The binder, a nanobody, covers one face of a helix and the loops at either end of it on a VapC family toxin, part of a type II toxin-antitoxin system from Alphaproteobacteria. The structures and binding effects described here may be plausible, but all are computed and none is measured.

Target: MILLDTNVISELMRENPDPDVARWFSLNDGDAALPAIAVAELAFGIAKLPEGARRNALGQRLVEWRLRFADRSPGFTSNTAMLYGEIMANARRGGHNMAIPDAQIAAIALEHDCALATRNGRDFATTSVALINPWHAA

Starting nanobody: QVQLQESGGGLVQPGGSLRLSCIASGRTDSIAITGWFRQVPGKERTFVSGIDFLIEKAYYVNSVKGRFTISRDRAKNTVYLQMNSLKPEDTAVYYCAALDKYEPKVYWGQGTQVTVSS

The two are predicted to dock like this:
Amino acid sequence: MILLDTNVISELMRENPDPDVARWFSLNDGDAALPAIAVAELAFGIAKLPEGARRNALGQRLVEWRLRFADRSPGFTSNTAMLYGEIMANARRGGHNMAIPDAQIAAIALEHDCALATRNGRDFATTSVALINPWHAA
Amino acid sequence: QVQLQESGGGLVQPGGSLRLSCIASGRTDSIAITGWFRQVPGKERTFVSGIDFLIEKAYYVNSVKGRFTISRDRAKNTVYLQMNSLKPEDTAVYYCAALDKYEPKVYWGQGTQVTVSS
Repeated sequence: MILLDTNVISELMRENPDPDVARWFSLNDGDAALPAIAVAELAFGIAKLPEGARRNALGQRLVEWRLRFADRSPGFTSNTAMLYGEIMANARRGGHNMAIPDAQIAAIALEHDCALATRNGRDFATTSVALINPWHAA
Repeated sequence: QVQLQESGGGLVQPGGSLRLSCIASGRTDSIAITGWFRQVPGKERTFVSGIDFLIEKAYYVNSVKGRFTISRDRAKNTVYLQMNSLKPEDTAVYYCAALDKYEPKVYWGQGTQVTVSS
């Protein structure tokens, strides 16, 4: 199972996604998973847009993703929360201010032994999460 | 548990209309979203329209926008898809799907055939 970071999902929701990302996803979509934290970030980004065609189109795509991945959405539980605390403390000891959503997604990934697909692998550099960058996948 | 039953499919001429119904039974208060998908043989199911009960918004793919209208009758636990100005390209099996509020689960109906031809 491969967790999708918010930036991967938002790229795939574009009208013309990066062809490397689209190809990577077409080869890996059976193993992809949609974390609820990514849904929250996407929902907030969409809700900030003015009412109009773009907001409606992105909202429709997010509904499609939620329905498609409903059975592949590993949760953030009290067990996940213990891993989150260790990740944040370790990042701070290393001088890295890890964003809360990133640490939550990383904790889910570690709990389930998932790789994390992200554009911004350096944001996770203090973690042991296996990272995939779909923009530079072979 | 939620069960979904579609109805209202059939054969219609181009330019005609059909109204699909998706009747929910069981724990229907646990539904967050109801959507319509369609499938042409040999291809994967594709999203057509959906209604989000939590934020009270309806969504449509561009190819049906202005021609199809999704609506809800809460008292009857039914979601409708009014399909106007039908085209041969709308020919497919139409499925309703419902996302559960509380569990990571989608319920599917059995499908209803819509055929648009002369």

Numbering runs sequentially along each chain rather than following an antibody scheme, and all mutations are in the binder. At the start, the binder's I33, F37, F47, Y59, L99 and V106 lie against the target's G59 to A70 stretch, which includes the hydrophobic V63 and L67. Binder D52 and K57 form salt bridges with target R66 and E51, respectively. Each mutant is made from the incumbent, the best design so far, and compared with it.

Y59F+K105S ranks lower than the starting design. In CDR2, binder Y59 rests on target G59, Q60 and V63, while K105 in CDR3 only grazes target A70. The mutant cannot be placed reliably on the target, so the lost hydroxyl and the lost lysine both remain suspects.

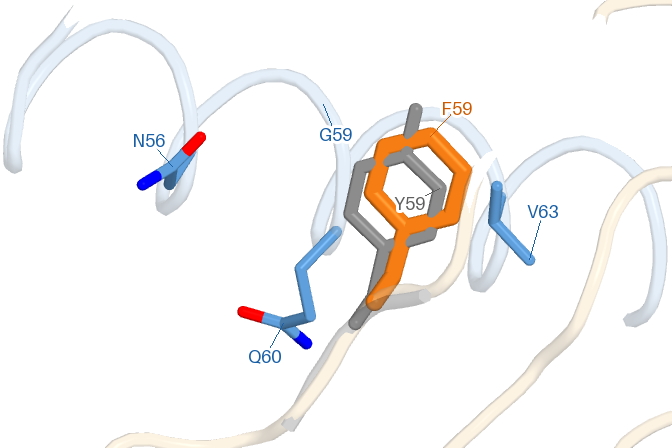
Y59F beside target N56, G59, Q60 and V63, with the old side chain gray, the new one orange and the target's residues blue. In every panel, a dashed line is a polar contact in that particular model; a bond that most other predictions lack is treated as absent in the text.

L99A is predicted to be strongly beneficial and becomes the incumbent. The CDR3 leucine lies against target R66, whereas alanine just brushes L67 and A70. The gains appear elsewhere: binder I33 reaches R66, P104 meets D71, and K105 forms a backbone-to-backbone hydrogen bond with A70, although V106 leaves L67. Removing bulk probably lets CDR3 settle against the target's loop.

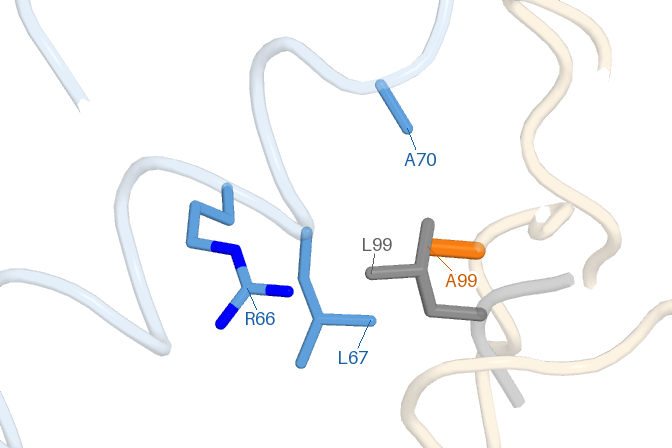
L99A with target R66, L67 and A70.

Y59H+V106F ranks far lower. It puts a smaller, more polar ring on the helix and a bulky one where the binder's valine meets target A70 and D71. No dependable complex emerges, and either change could be responsible.

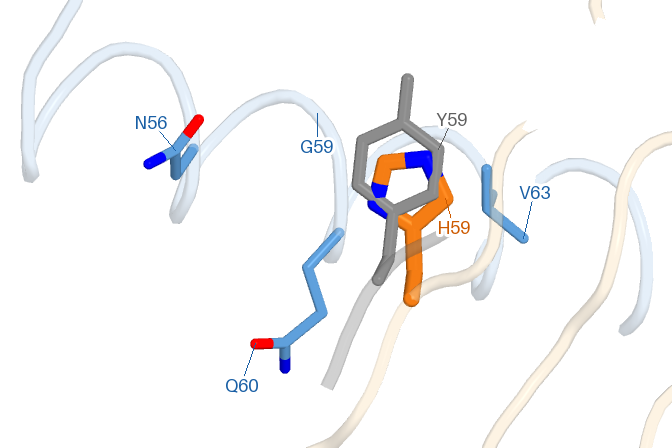
Y59H with target N56, G59, Q60 and V63.

Y59M+V106P is predicted to be strongly deleterious. Methionine lacks the flat face that tyrosine lays over target G59, and proline restricts the CDR3 backbone beside target A70. With the binding pose uncertain, these are only possible causes.

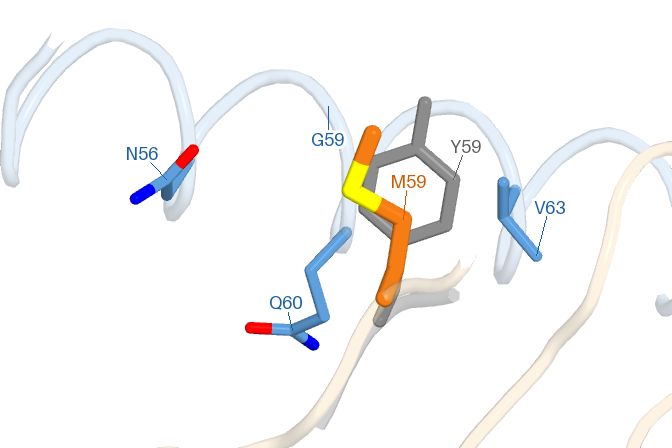
Y59M with target N56, G59, Q60 and V63.

I33S+D52E ranks lower. The CDR1 isoleucine covers target R66 and L67, which serine hardly reaches. In CDR2, glutamate keeps the salt bridge to R66 and adds contact with target V63. Lost hydrophobic packing at binder position 33 is the likelier cost, though neither mutation is tested alone.

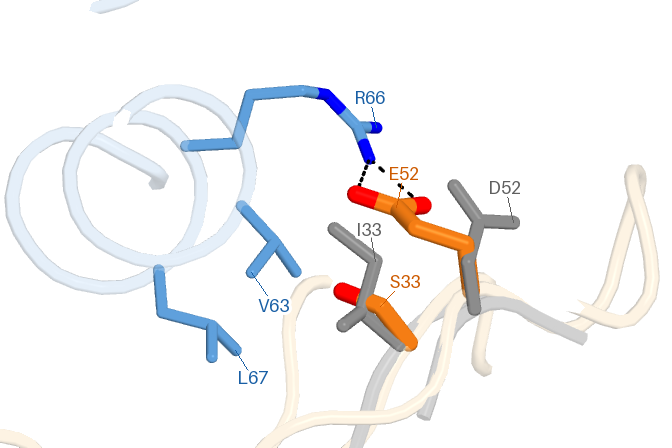
I33S and D52E with target V63, R66 and L67.

A97D is predicted to be deleterious. At the base of CDR3, alanine only skims target L67, and aspartate presses against it. The closer contact brings no benefit, presumably because a carboxylate gives up water to sit beside a leucine that cannot compensate it.

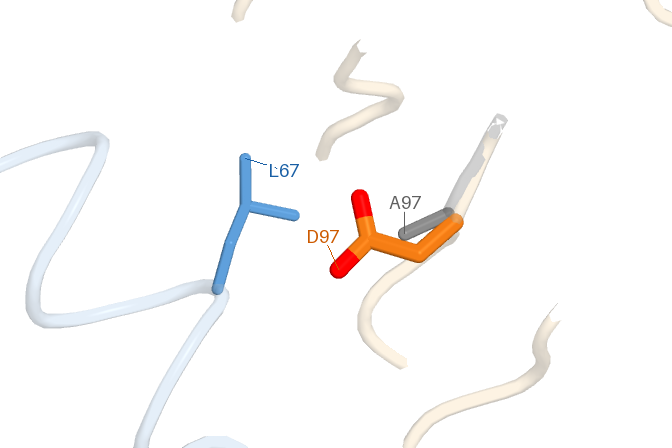
A97D with target L67.

With A98H, the design ranks lower. Histidine, like the alanine before it, scarcely meets target L67. Binder K105, however, loses its hydrogen bond to A70 and V106 loses D71, suggesting that the larger residue shifts CDR3 away from the target's loop.

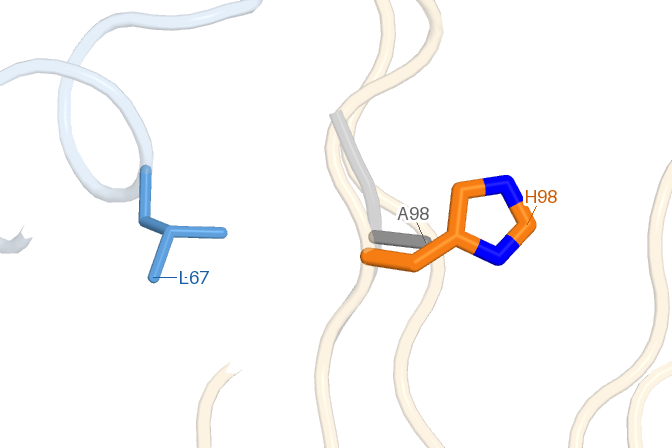
A98H with target L67.

A58P+D100P ranks far lower. Neither position, in CDR2 or CDR3, has a lasting contact with the target before or after. Binder K57 gains a hydrogen bond to target N56 and V106 loses D71, which hardly explains so large a drop. The prolines may strain the binder's loops.

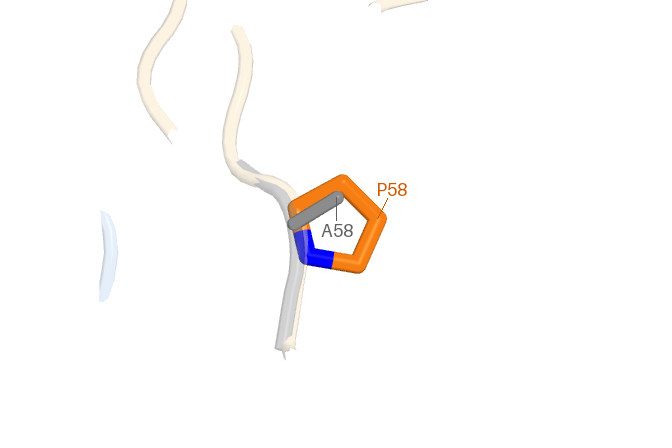
A58P, with no target residue near enough to be drawn.

For G35D, the predicted effect is strongly deleterious. This CDR1 glycine lies just within reach of target L67, and the aspartate variant has no reliable pose. The site probably lacks room for the side chain, a partner for its charge, or both.

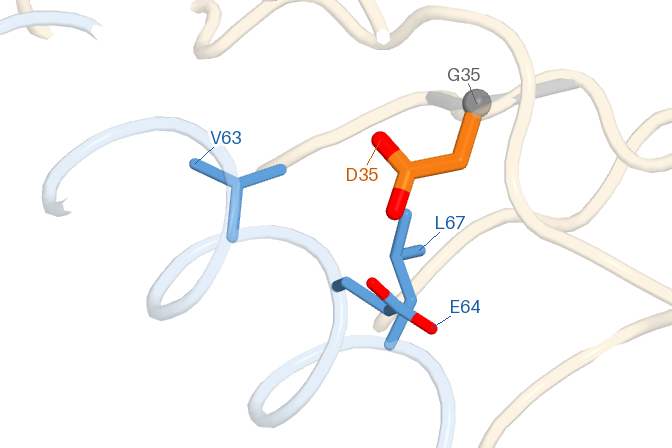
G35D laid onto the incumbent's pose, with target V63, E64 and L67.

G50H ranks far below the incumbent. The CDR2 glycine makes glancing contact with target V63, and with histidine the model finds no convincing placement. The absence of a side chain may be what lets the helix approach.

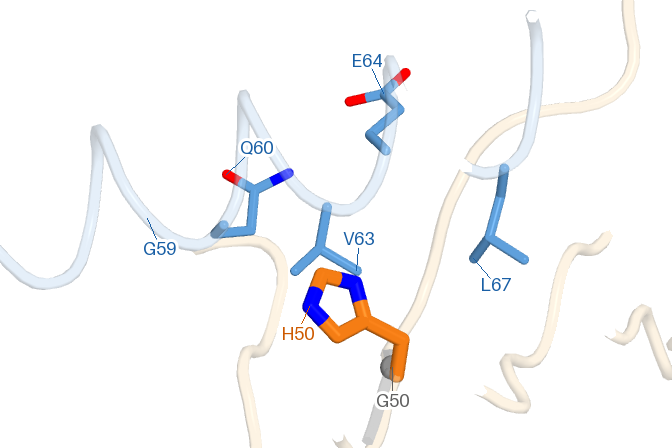
G50H laid onto the incumbent's pose, with target G59, Q60, V63, E64 and L67.

Y59L+A98L is predicted to be strongly deleterious and leaves the pose unresolved. It removes the binder's ring from target G59, Q60 and V63 and adds bulk near L67. Crowding at position 98 would fit the histidine result, but the two effects cannot be separated.

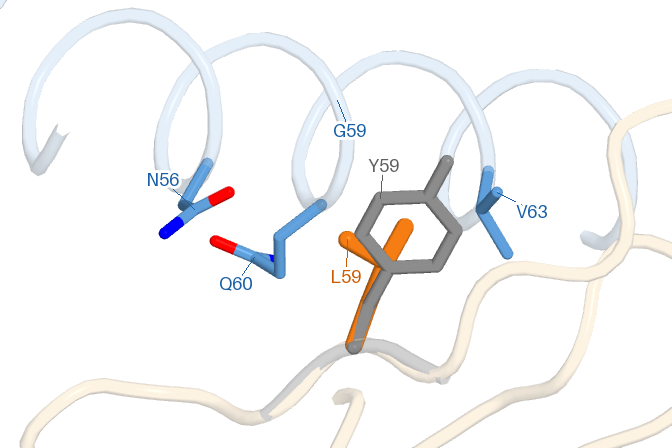
Y59L laid onto the incumbent's pose, with target N56, G59, Q60 and V63.

I33D+A97L ranks much lower, with no trustworthy complex. Aspartate might seem to suit target R66, but it replaces an isoleucine that also covers L67. Leucine at binder position 97 may crowd that same L67, so the blame is unassigned.

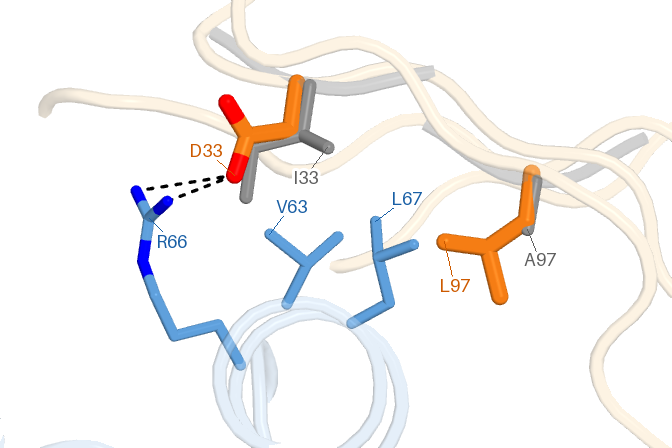
I33D and A97L with target V63, R66 and L67.

G50D is predicted to be highly deleterious. The light touch on target V63 gives way to an uncertain pose. Since aspartate and histidine both fare badly here, lack of space is a simpler explanation than charge.

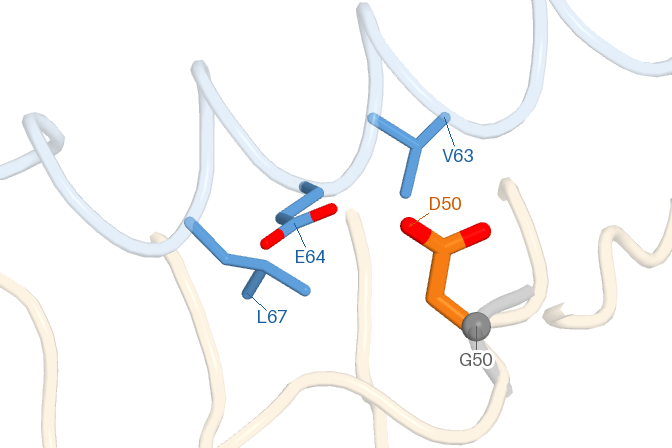
G50D laid onto the incumbent's pose, with target V63, E64 and L67.

Y59R+K105G ranks far lower and docks unreliably. Arginine replaces the ring on the helix with a flexible cation, not far from target R55. Glycine could in principle keep the backbone hydrogen bond to target A70, but may make CDR3 too mobile.

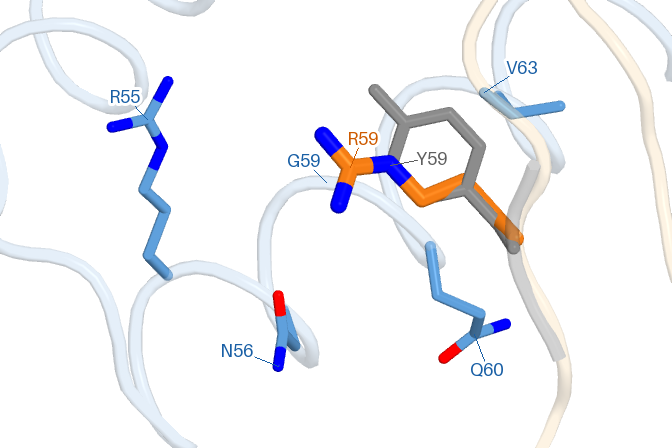
Y59R with target R55, N56, G59, Q60 and V63.

The prediction for G50Y+P104I is strongly deleterious, with no settled pose. Tyrosine fills the space beside target V63, and isoleucine replaces the proline resting on target D71. The other results at binder position 50 suggest that the tyrosine could suffice, leaving the effect of P104I unknown.

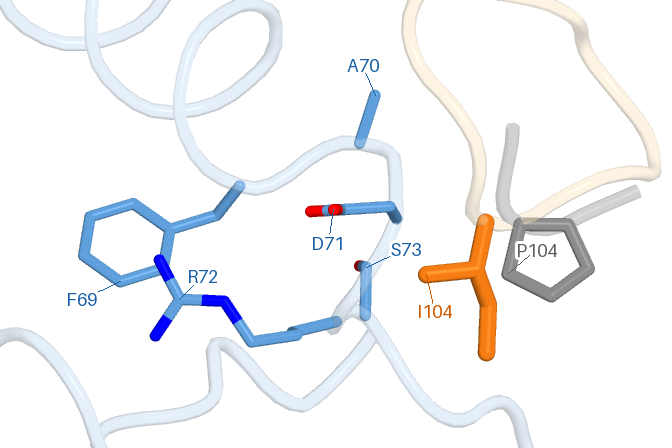
P104I laid onto the incumbent's pose, with target F69, A70, D71, R72 and S73.

K57R+V106A ranks far higher and becomes the incumbent. In the L99A design, binder K57 sits near the like charge of target R55 and has lost its original salt bridge. Arginine remains near R55, but bridges to E51 and hydrogen-bonds to N56, plausibly thanks to its broad guanidinium group. Alanine keeps the valine's contacts with target A70 and D71, while binder P104 comes off D71. The arginine offers the more visible explanation, but the gain belongs to the pair.

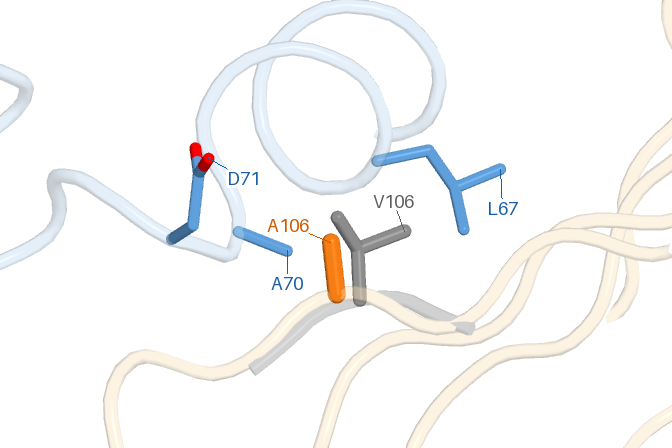
V106A with target L67, A70 and D71.

The best design overall carries K57R+L99A+V106A. It ranks far higher than the start, and its interface is predicted with confidence.

Final nanobody: QVQLQESGGGLVQPGGSLRLSCIASGRTDSIAITGWFRQVPGKERTFVSGIDFLIERAYYVNSVKGRFTISRDRAKNTVYLQMNSLKPEDTAVYYCAAADKYEPKAYWGQGTQVTVSS

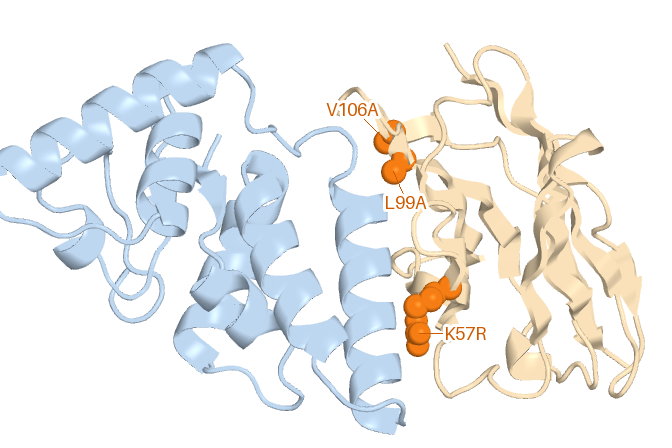
The final complex, with the target pale blue, the binder pale orange and the side chains that differ from the start as orange spheres.

The predictions favor a binder that surrounds target V63 and L67 with hydrophobic side chains while leaving the helix room to approach. Binder I33 and framework F37 cover L67, and framework F47 and CDR2 Y59 cover V63 and Q60. Tyrosine is the safest choice at 59, although every replacement comes with a second mutation.

Around this patch, the favored design has an acid at binder position 52 for target R66 and arginine at 57 for E51 and N56. Backbone hydrogen bonds join binder R45 to target R68 and K105 to A70. Small residues suit CDR3, with alanine at 99 supported on its own and at 106 only alongside K57R.

The predictions also favor keeping glycine at binder positions 35 and 50 and alanine at 97 and 98. They argue against added bulk or acidic groups next to target V63 and L67, and against introducing prolines at both 58 and 100.